Biochemist: The target is the bacterial NADH-quinone oxidoreductase subunit NuoE.

Its sequence: MGIQDQVEDRALVDLSLIDPIIEKYGKVKGSTITILQGVQETYGFLPSETLTYIAKKTGMKEAKLYGVATFYTQFRMKPVGKNLIMLCQGTACHVNGASAIEKAIVEELGICEGETTSDGIFTFTNVACLGCCSLAPVMMINGETYAKLTPEKTVGVLRELRAEAQSEMEVS

The starting minibinder: PSKKEIFRRLRRLVHDHLDEMERNGGPSVEAHMELERKIQRFYADYPELSEEDDNELEDIYDDILEERMREYKERHQ

The two are predicted to dock like this:
Amino acid sequence: MGIQDQVEDRALVDLSLIDPIIEKYGKVKGSTITILQGVQETYGFLPSETLTYIAKKTGMKEAKLYGVATFYTQFRMKPVGKNLIMLCQGTACHVNGASAIEKAIVEELGICEGETTSDGIFTFTNVACLGCCSLAPVMMINGETYAKLTPEKTVGVLRELRAEAQSEMEVS
Amino acid sequence: PSKKEIFRRLRRLVHDHLDEMERNGGPSVEAHMELERKIQRFYADYPELSEEDDNELEDIYDDILEERMREYKERHQ
């Protein structure tokens, strides 16, 4: 996995929006969590350029900021899409073909596990178990369970959700 | 207390807190914020330290935190 092969093409955020957070907490020892929470409230996630910016403005180590930001699941380094896909990769689901379902998701959406589509509609993640072994292969999207999946059924669900989300974006 | 003793006290404070955090269900943002408050109180207790000493203590704190967080992730992947 090369860094060059995973260049994301998104617009950089307006860094000035967090200047008040930096002014208030930037010289306060023990403020890393508070600063990261403020950044995430401002943008909905933690853009990597904000961590670099904070480090430059405050003298805090960028590696510390990244270490804390990536350690706690509360912090998101990428925008979470409108539809969070949770594909079960537990033992029962794996035996019943969860890998083929994952491949279908990756191919249809053009993202890997843990990523968000560039249009902000989907985030895909694997989970260890949803407690639904008799329904395998299973995924959950925004609290709704989709059971006994096939690659075709999966793609159909994703396309319907994409169409619905695109319609909502045109109204805003 | 000597500079060496102050540094030893910082190391113990950080390790003890992280041990307690792991015993109490593992890392959380709330427990991390409490560690940050303990660190603030620690620096306030030793105003005689130079800016260079404060920076060295912060480097030690950052190193311990990075190491313990990495080790925790490796054990709980």

Structural biologist: All structures and binding effects here are predicted by a model, not measured at the bench.

Biochemist: What happens with tryptophan in place of the binder's Tyr72?

Structural biologist: Computed binding holds about level, so tyrosine stays. It rests against target Phe71, which the larger tryptophan only grazes, while binder Glu58 gains a salt bridge to target Lys64.

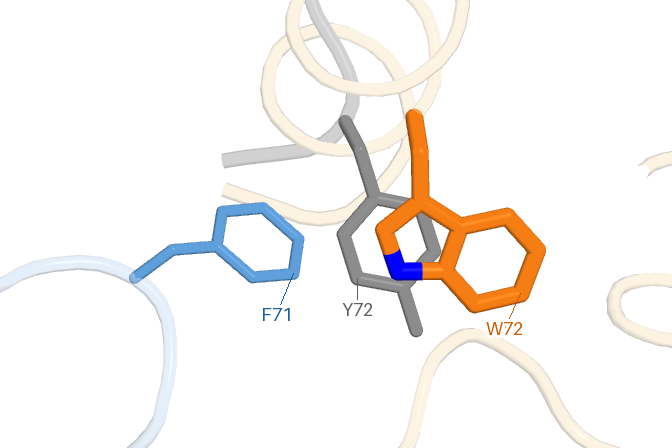
Tryptophan (orange) in place of binder Tyr72 (gray), with target Phe71 (blue). Dashes in these pictures mark polar contacts in a single prediction; some don't hold up in repeat predictions, and the text doesn't count them.

Biochemist: And threonine in place of Ser28, with leucine in place of Val29?

Structural biologist: Computed binding goes up, and both mutations carry forward. On binder helix 2, leucine keeps valine's contacts with target Tyr72 and Gln74 and also reaches Ile33 and Phe75. Loop position 28 skims target Tyr72 either way. Fuller hydrophobic packing may explain the gain, though neither mutation is tested alone.

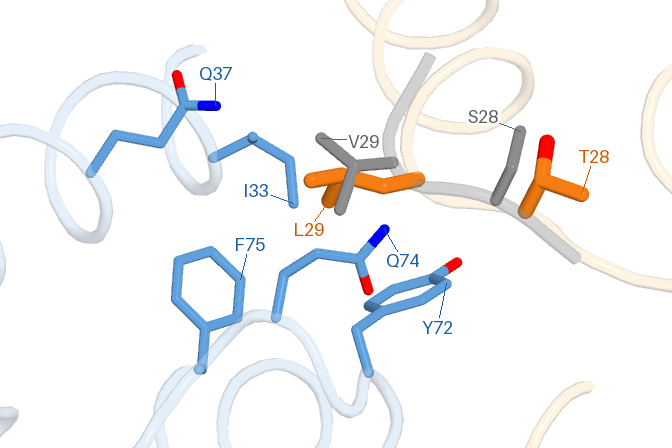
Leucine and threonine in place of binder Val29 and Ser28, with target Ile33, Tyr72, Gln74 and Phe75.

Biochemist: What about glycine in place of Glu36?

Structural biologist: Computed binding goes down sharply. From helix 2, glutamate lies along target Gly30 through Ile33 and hydrogen-bonds to the backbone of Thr32 and Ile33. The mutant cannot be placed reliably; glycine presumably removes that anchor and may loosen the helix.

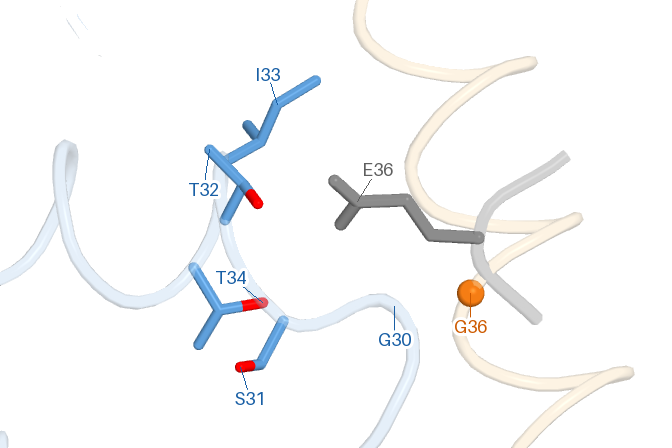
Glycine in place of binder Glu36, with target Gly30 through Thr34.

Biochemist: Tyrosine in place of Asp59?

Structural biologist: There is little change in computed binding, so aspartate stays. Its salt bridge from helix 3 to target Lys61 gives way to a glancing contact, suggesting that this charge pair is dispensable.

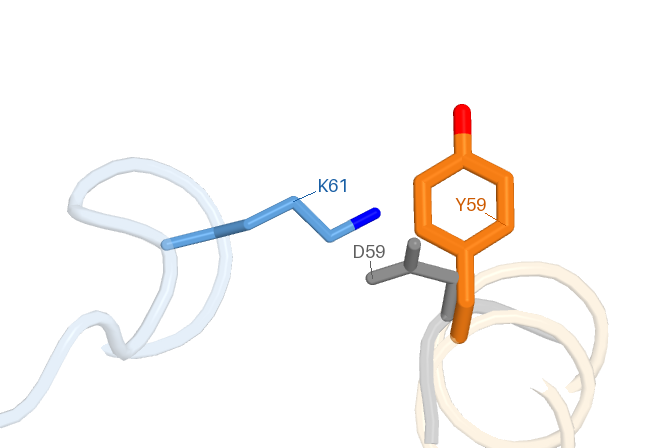
Tyrosine in place of binder Asp59, with target Lys61.

Biochemist: Phenylalanine in place of both Leu29 and Gln40?

Structural biologist: Computed binding goes down a long way. Binder Phe29 keeps leucine's partners and adds target Gln37. Binder Phe40 still meets target Val28 but loses glutamine's hydrogen bonds to the backbone of Lys29 and Gly30. That loss or the added bulk could be responsible.

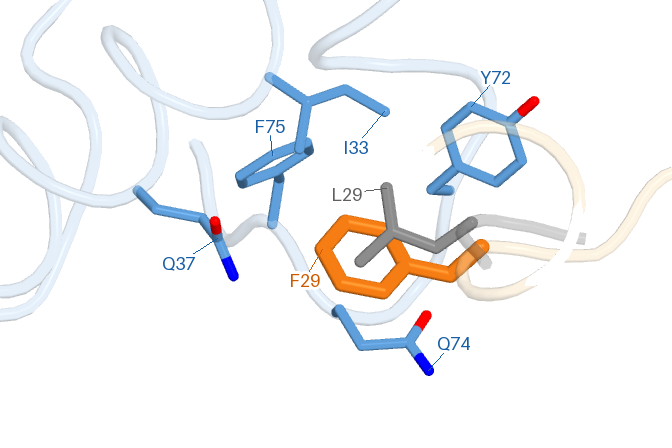
Phenylalanine in place of binder Leu29, with target Ile33, Gln37, Tyr72 and Phe75.

Biochemist: How about arginine in place of Glu58 and serine in place of Met69?

Structural biologist: Together they send computed binding far down, with no dependable bound arrangement. On helix 3, glutamate pairs with target Lys29, and methionine lies against target Phe71 and Tyr72. Arginine may repel the lysine, while serine offers the rings little surface.

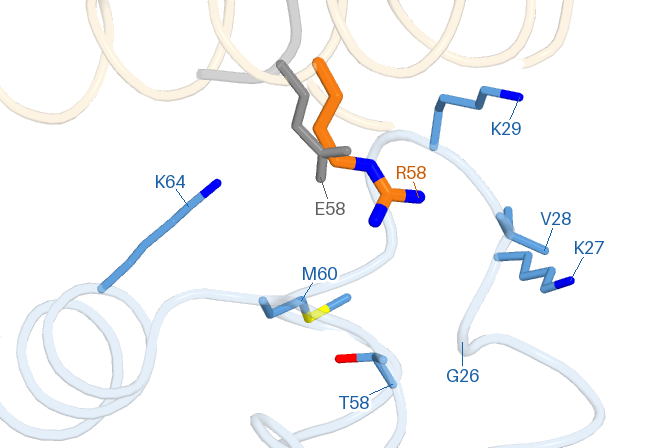
Arginine in place of binder Glu58, with target Val28, Lys29 and Lys64.

Biochemist: Serine in place of Glu36, methionine in place of Gln40 and glutamate in place of Asp63?

Structural biologist: Computed binding goes down steeply, and the mutant's placement is uncertain. The original residues supply hydrogen bonds to the target backbone from positions 36 and 40, and a salt bridge to target Lys61 from 63. Replacing both backbone partners is a plausible cause.

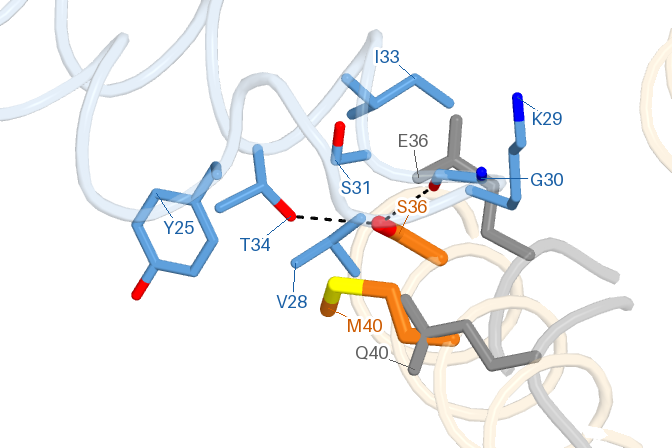
Serine and methionine in place of binder Glu36 and Gln40, with target Val28, Lys29, Gly30 and Ile33.

Biochemist: Phenylalanine in place of Leu29 and Met69, plus histidine in place of Tyr43?

Structural biologist: This mutant's computed binding goes down heavily. Position 29 keeps its partners, and position 43 on helix 2 still meets target Lys29. Position 69 retains target Phe71 but loses Tyr72. Such small contact changes don't explain the drop.

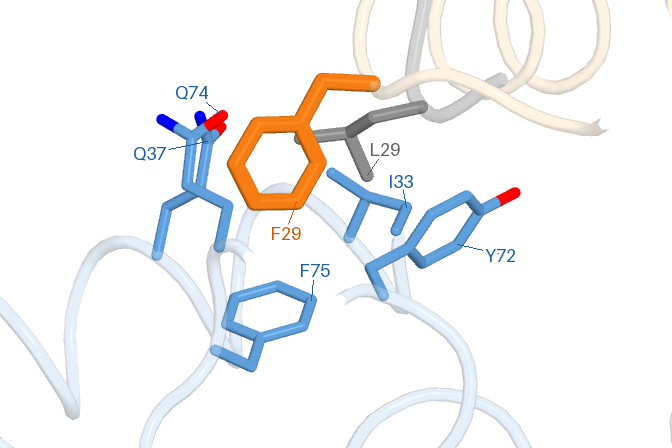
Phenylalanine in place of binder Leu29, with target Ile33, Tyr72, Gln74 and Phe75.

Biochemist: What do leucine in place of Pro27 and histidine in place of Glu36 do?

Structural biologist: They take computed binding far down, leaving no trustworthy pose. The loop proline normally sits against target Phe71, and histidine probably cannot reproduce glutamate's hold on the target backbone. Either mutation could contribute.

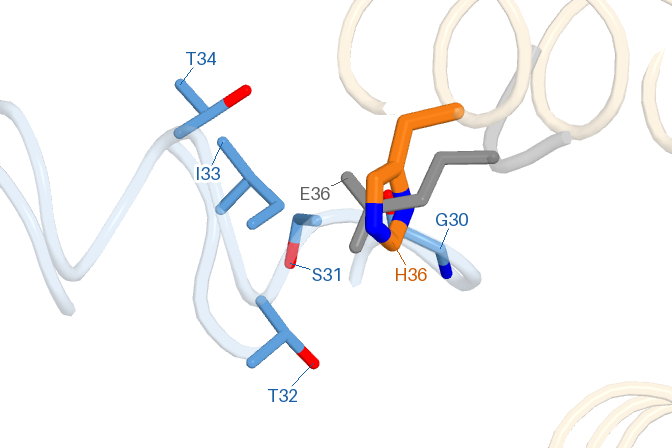
Histidine in place of binder Glu36, with target Gly30 through Thr34.

Biochemist: Methionine in place of Glu66?

Structural biologist: Computed binding goes up, making this the best design so far. The helix 3 glutamate has no consistent partner, whereas methionine settles against target Lys64 and Gly67. Its flexible, nonpolar chain probably suits the lysine's hydrocarbon stem and the surface that glycine leaves open.

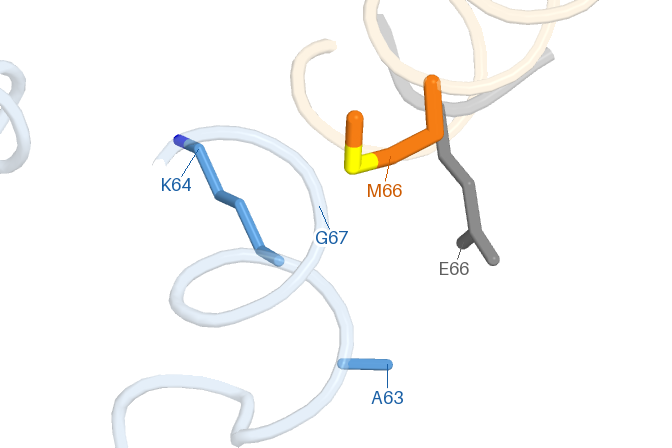
Methionine in place of binder Glu66, with target Ala63, Lys64 and Gly67.

Biochemist: Isoleucine in place of Thr28, with phenylalanine in place of Met69?

Structural biologist: Computed binding goes down. Position 28 remains peripheral, while phenylalanine adds target Gly67 and Tyr72 to methionine's current partners, Val68 and Phe71. However, binder Asn55 and Glu58 lose contacts with target Lys29, and binder Asp63 loses its bridge to target Lys61. The ring may shift helix 3.

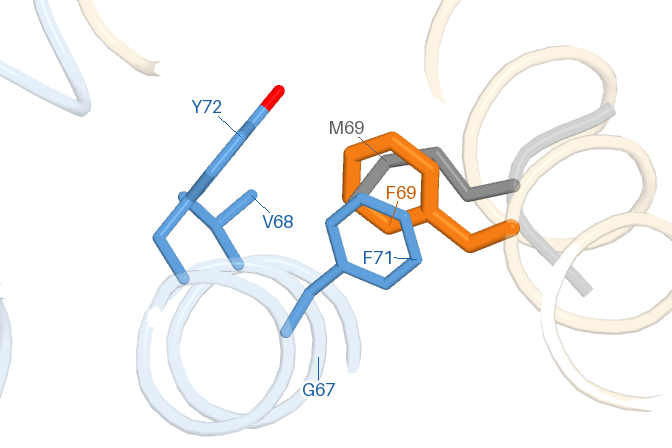
Phenylalanine in place of binder Met69, with target Gly67, Val68, Phe71 and Tyr72.

Biochemist: Threonine in place of Glu36, tyrosine in place of Asp59 and glutamine in place of Tyr61?

Structural biologist: Computed binding goes down sharply, and no reliable complex emerges. Tyrosine at 59 is tolerated alone, and binder Tyr61 only brushes target Lys64. Suspicion therefore falls on threonine, probably too short to make glutamate's backbone hydrogen bonds.

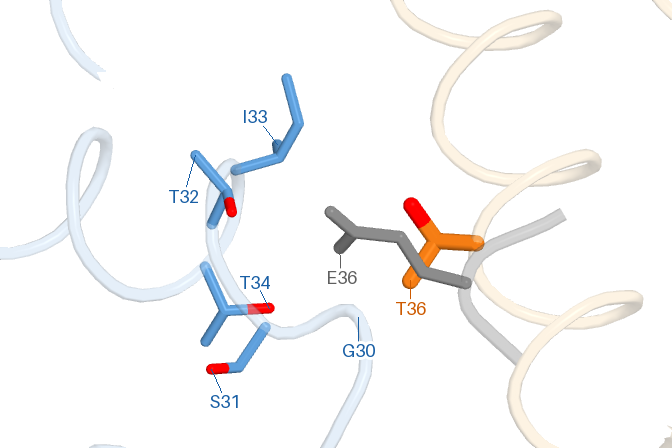
Threonine in place of binder Glu36, with target Gly30 through Thr34.

Biochemist: Tryptophan in place of Leu18, glutamine in place of Asp54 and aspartate in place of Leu65?

Structural biologist: Computed binding goes up, and all three are kept. On helix 3, aspartate forms a salt bridge with target Lys64, which leucine hardly reaches. The helix 1 tryptophan newly grazes target Phe71, and position 54 stays marginal to target Lys29. Binder Glu58 and Asp59 also gain hydrogen bonds to target Gly30 and Lys61, respectively. The new charge pair plausibly helps, but its contribution isn't isolated.

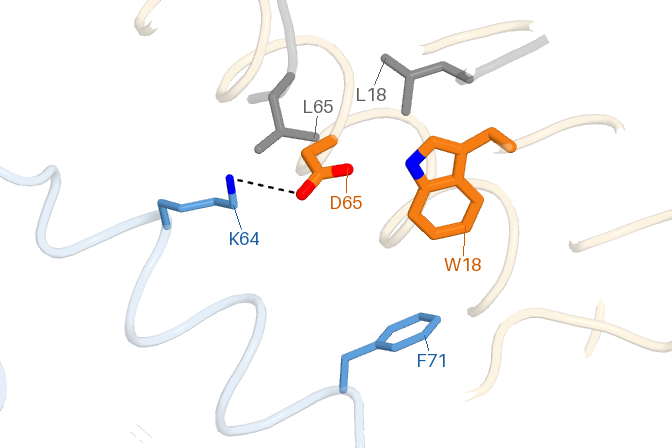
Aspartate and tryptophan in place of binder Leu65 and Leu18, with target Lys64 and Phe71.

Biochemist: On this background, what about tryptophan in place of binder Tyr72?

Structural biologist: Computed binding is essentially unchanged, and tyrosine remains. Both rings lie against target Phe71, so the larger one apparently adds nothing.

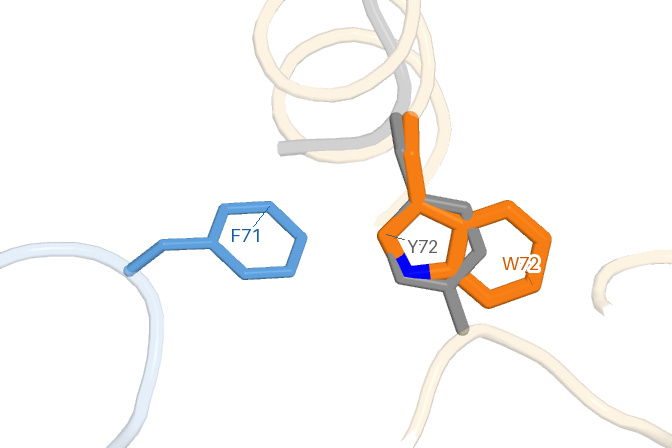
Tryptophan in place of binder Tyr72, with target Phe71.

Biochemist: Phenylalanine in place of Thr28, asparagine in place of Glu36 and tyrosine in place of Gln54?

Structural biologist: Here computed binding goes down. Both new rings stay at the fringe, like the residues they replace. Asparagine retains only target Gly30 and loses the hydrogen bonds to Thr32 and Ile33, the likeliest cause.

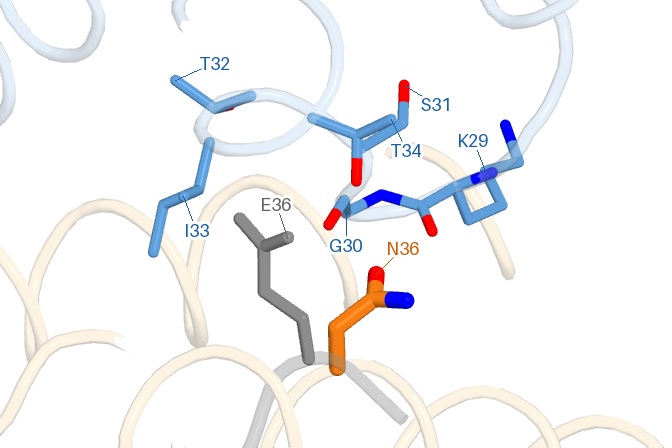
Asparagine in place of binder Glu36, with target Lys29 through Thr34.

Biochemist: Glutamine in place of Met33, aspartate in place of Glu58 and phenylalanine in place of binder Tyr72?

Structural biologist: Computed binding hardly moves, so none is kept. On helix 2, glutamine still meets target Ile33 and trades packing against Gln37 for a hydrogen bond. Aspartate retains target Lys29 but loses the bond to Gly30, and phenylalanine maintains contact with target Phe71.

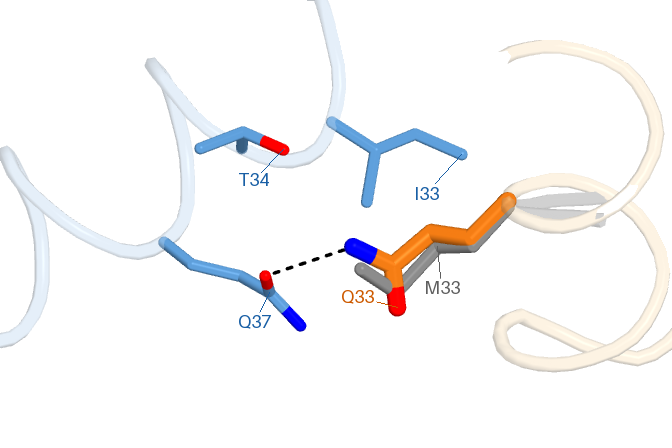
Glutamine in place of binder Met33, with target Ile33, Thr34 and Gln37.

Biochemist: Phenylalanine in place of Leu29, with methionine in place of Glu36?

Structural biologist: Computed binding goes down by a wide margin. Phenylalanine adds target Gln37 to leucine's contacts. Methionine touches target Gly30 and Ile33 without glutamate's hydrogen bonds, so packing may be a poor substitute, though the ring could also hurt.

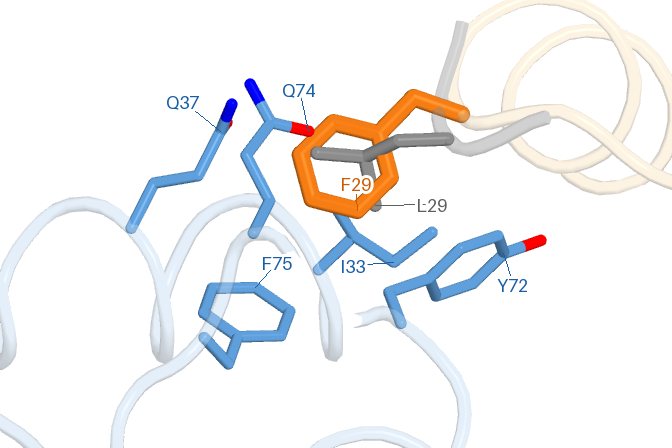
Phenylalanine in place of binder Leu29, with target Ile33, Gln37, Tyr72 and Phe75.

Biochemist: Tyrosine in place of His32 and isoleucine in place of Gln54?

Structural biologist: That pair brings computed binding down. On helix 2, tyrosine keeps histidine's packing against target Ile33 and Tyr72, but hydrogen-bonds to target Lys64 instead of Tyr72. Position 54 remains peripheral. Binder Met33, Glu36 and Gln40 lose some packing, hinting that the larger ring displaces their helix.

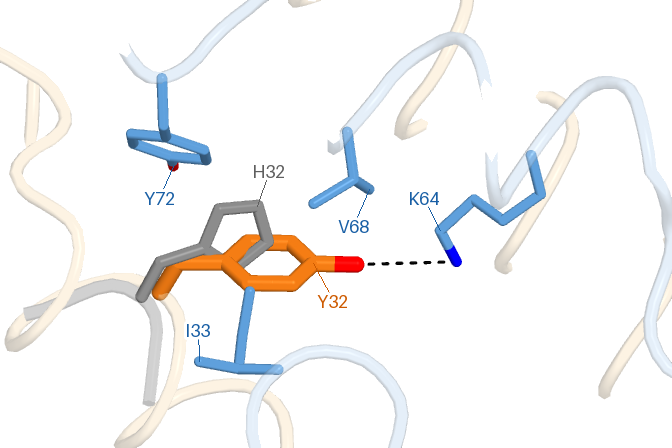
Tyrosine in place of binder His32, with target Ile33, Lys64, Val68 and Tyr72.

Biochemist: Which design comes out best overall?

Structural biologist: The one carrying Trp18, Thr28, Leu29, Gln54, Asp65 and Met66. Its computed binding is far above the starting design's, and its interface is confidently predicted.

Its sequence: PSKKEIFRRLRRLVHDHWDEMERNGGPTLEAHMELERKIQRFYADYPELSEEDQNELEDIYDDIDMERMREYKERHQ

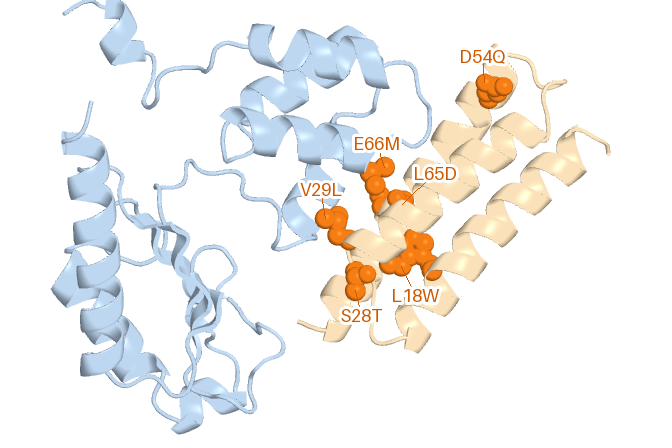
The final complex, with the target pale blue, the binder pale orange and side chains that differ from the start as orange spheres.

Biochemist: So what does this target want from a binder?

Structural biologist: The predictions favor glutamate at binder position 36, hydrogen-bonded to the backbone of target Thr32 and Ile33, with binder Gln40 bonding to target Gly30 nearby. They favor moderately sized side chains around the target's hydrophobic surface: binder Leu29 and His32 against target Ile33 and Tyr72, binder Met66 beside target Ala63 and Lys64, and binder Met69 against target Val68 and Phe71. Acidic binder residues at 58, 59, 62, 63 and 65 complement target Lys29, Lys61 and Lys64, although 59 tolerates tyrosine. Binder position 72 accepts each aromatic ring tried.

Above all, avoid replacing binder Glu36, since computed binding goes down in every mutant lacking it. Phenylalanine at 29, 40 or 69, tyrosine at 32, arginine at 58 and serine at 69 also look unfavorable, though each appears only alongside other mutations.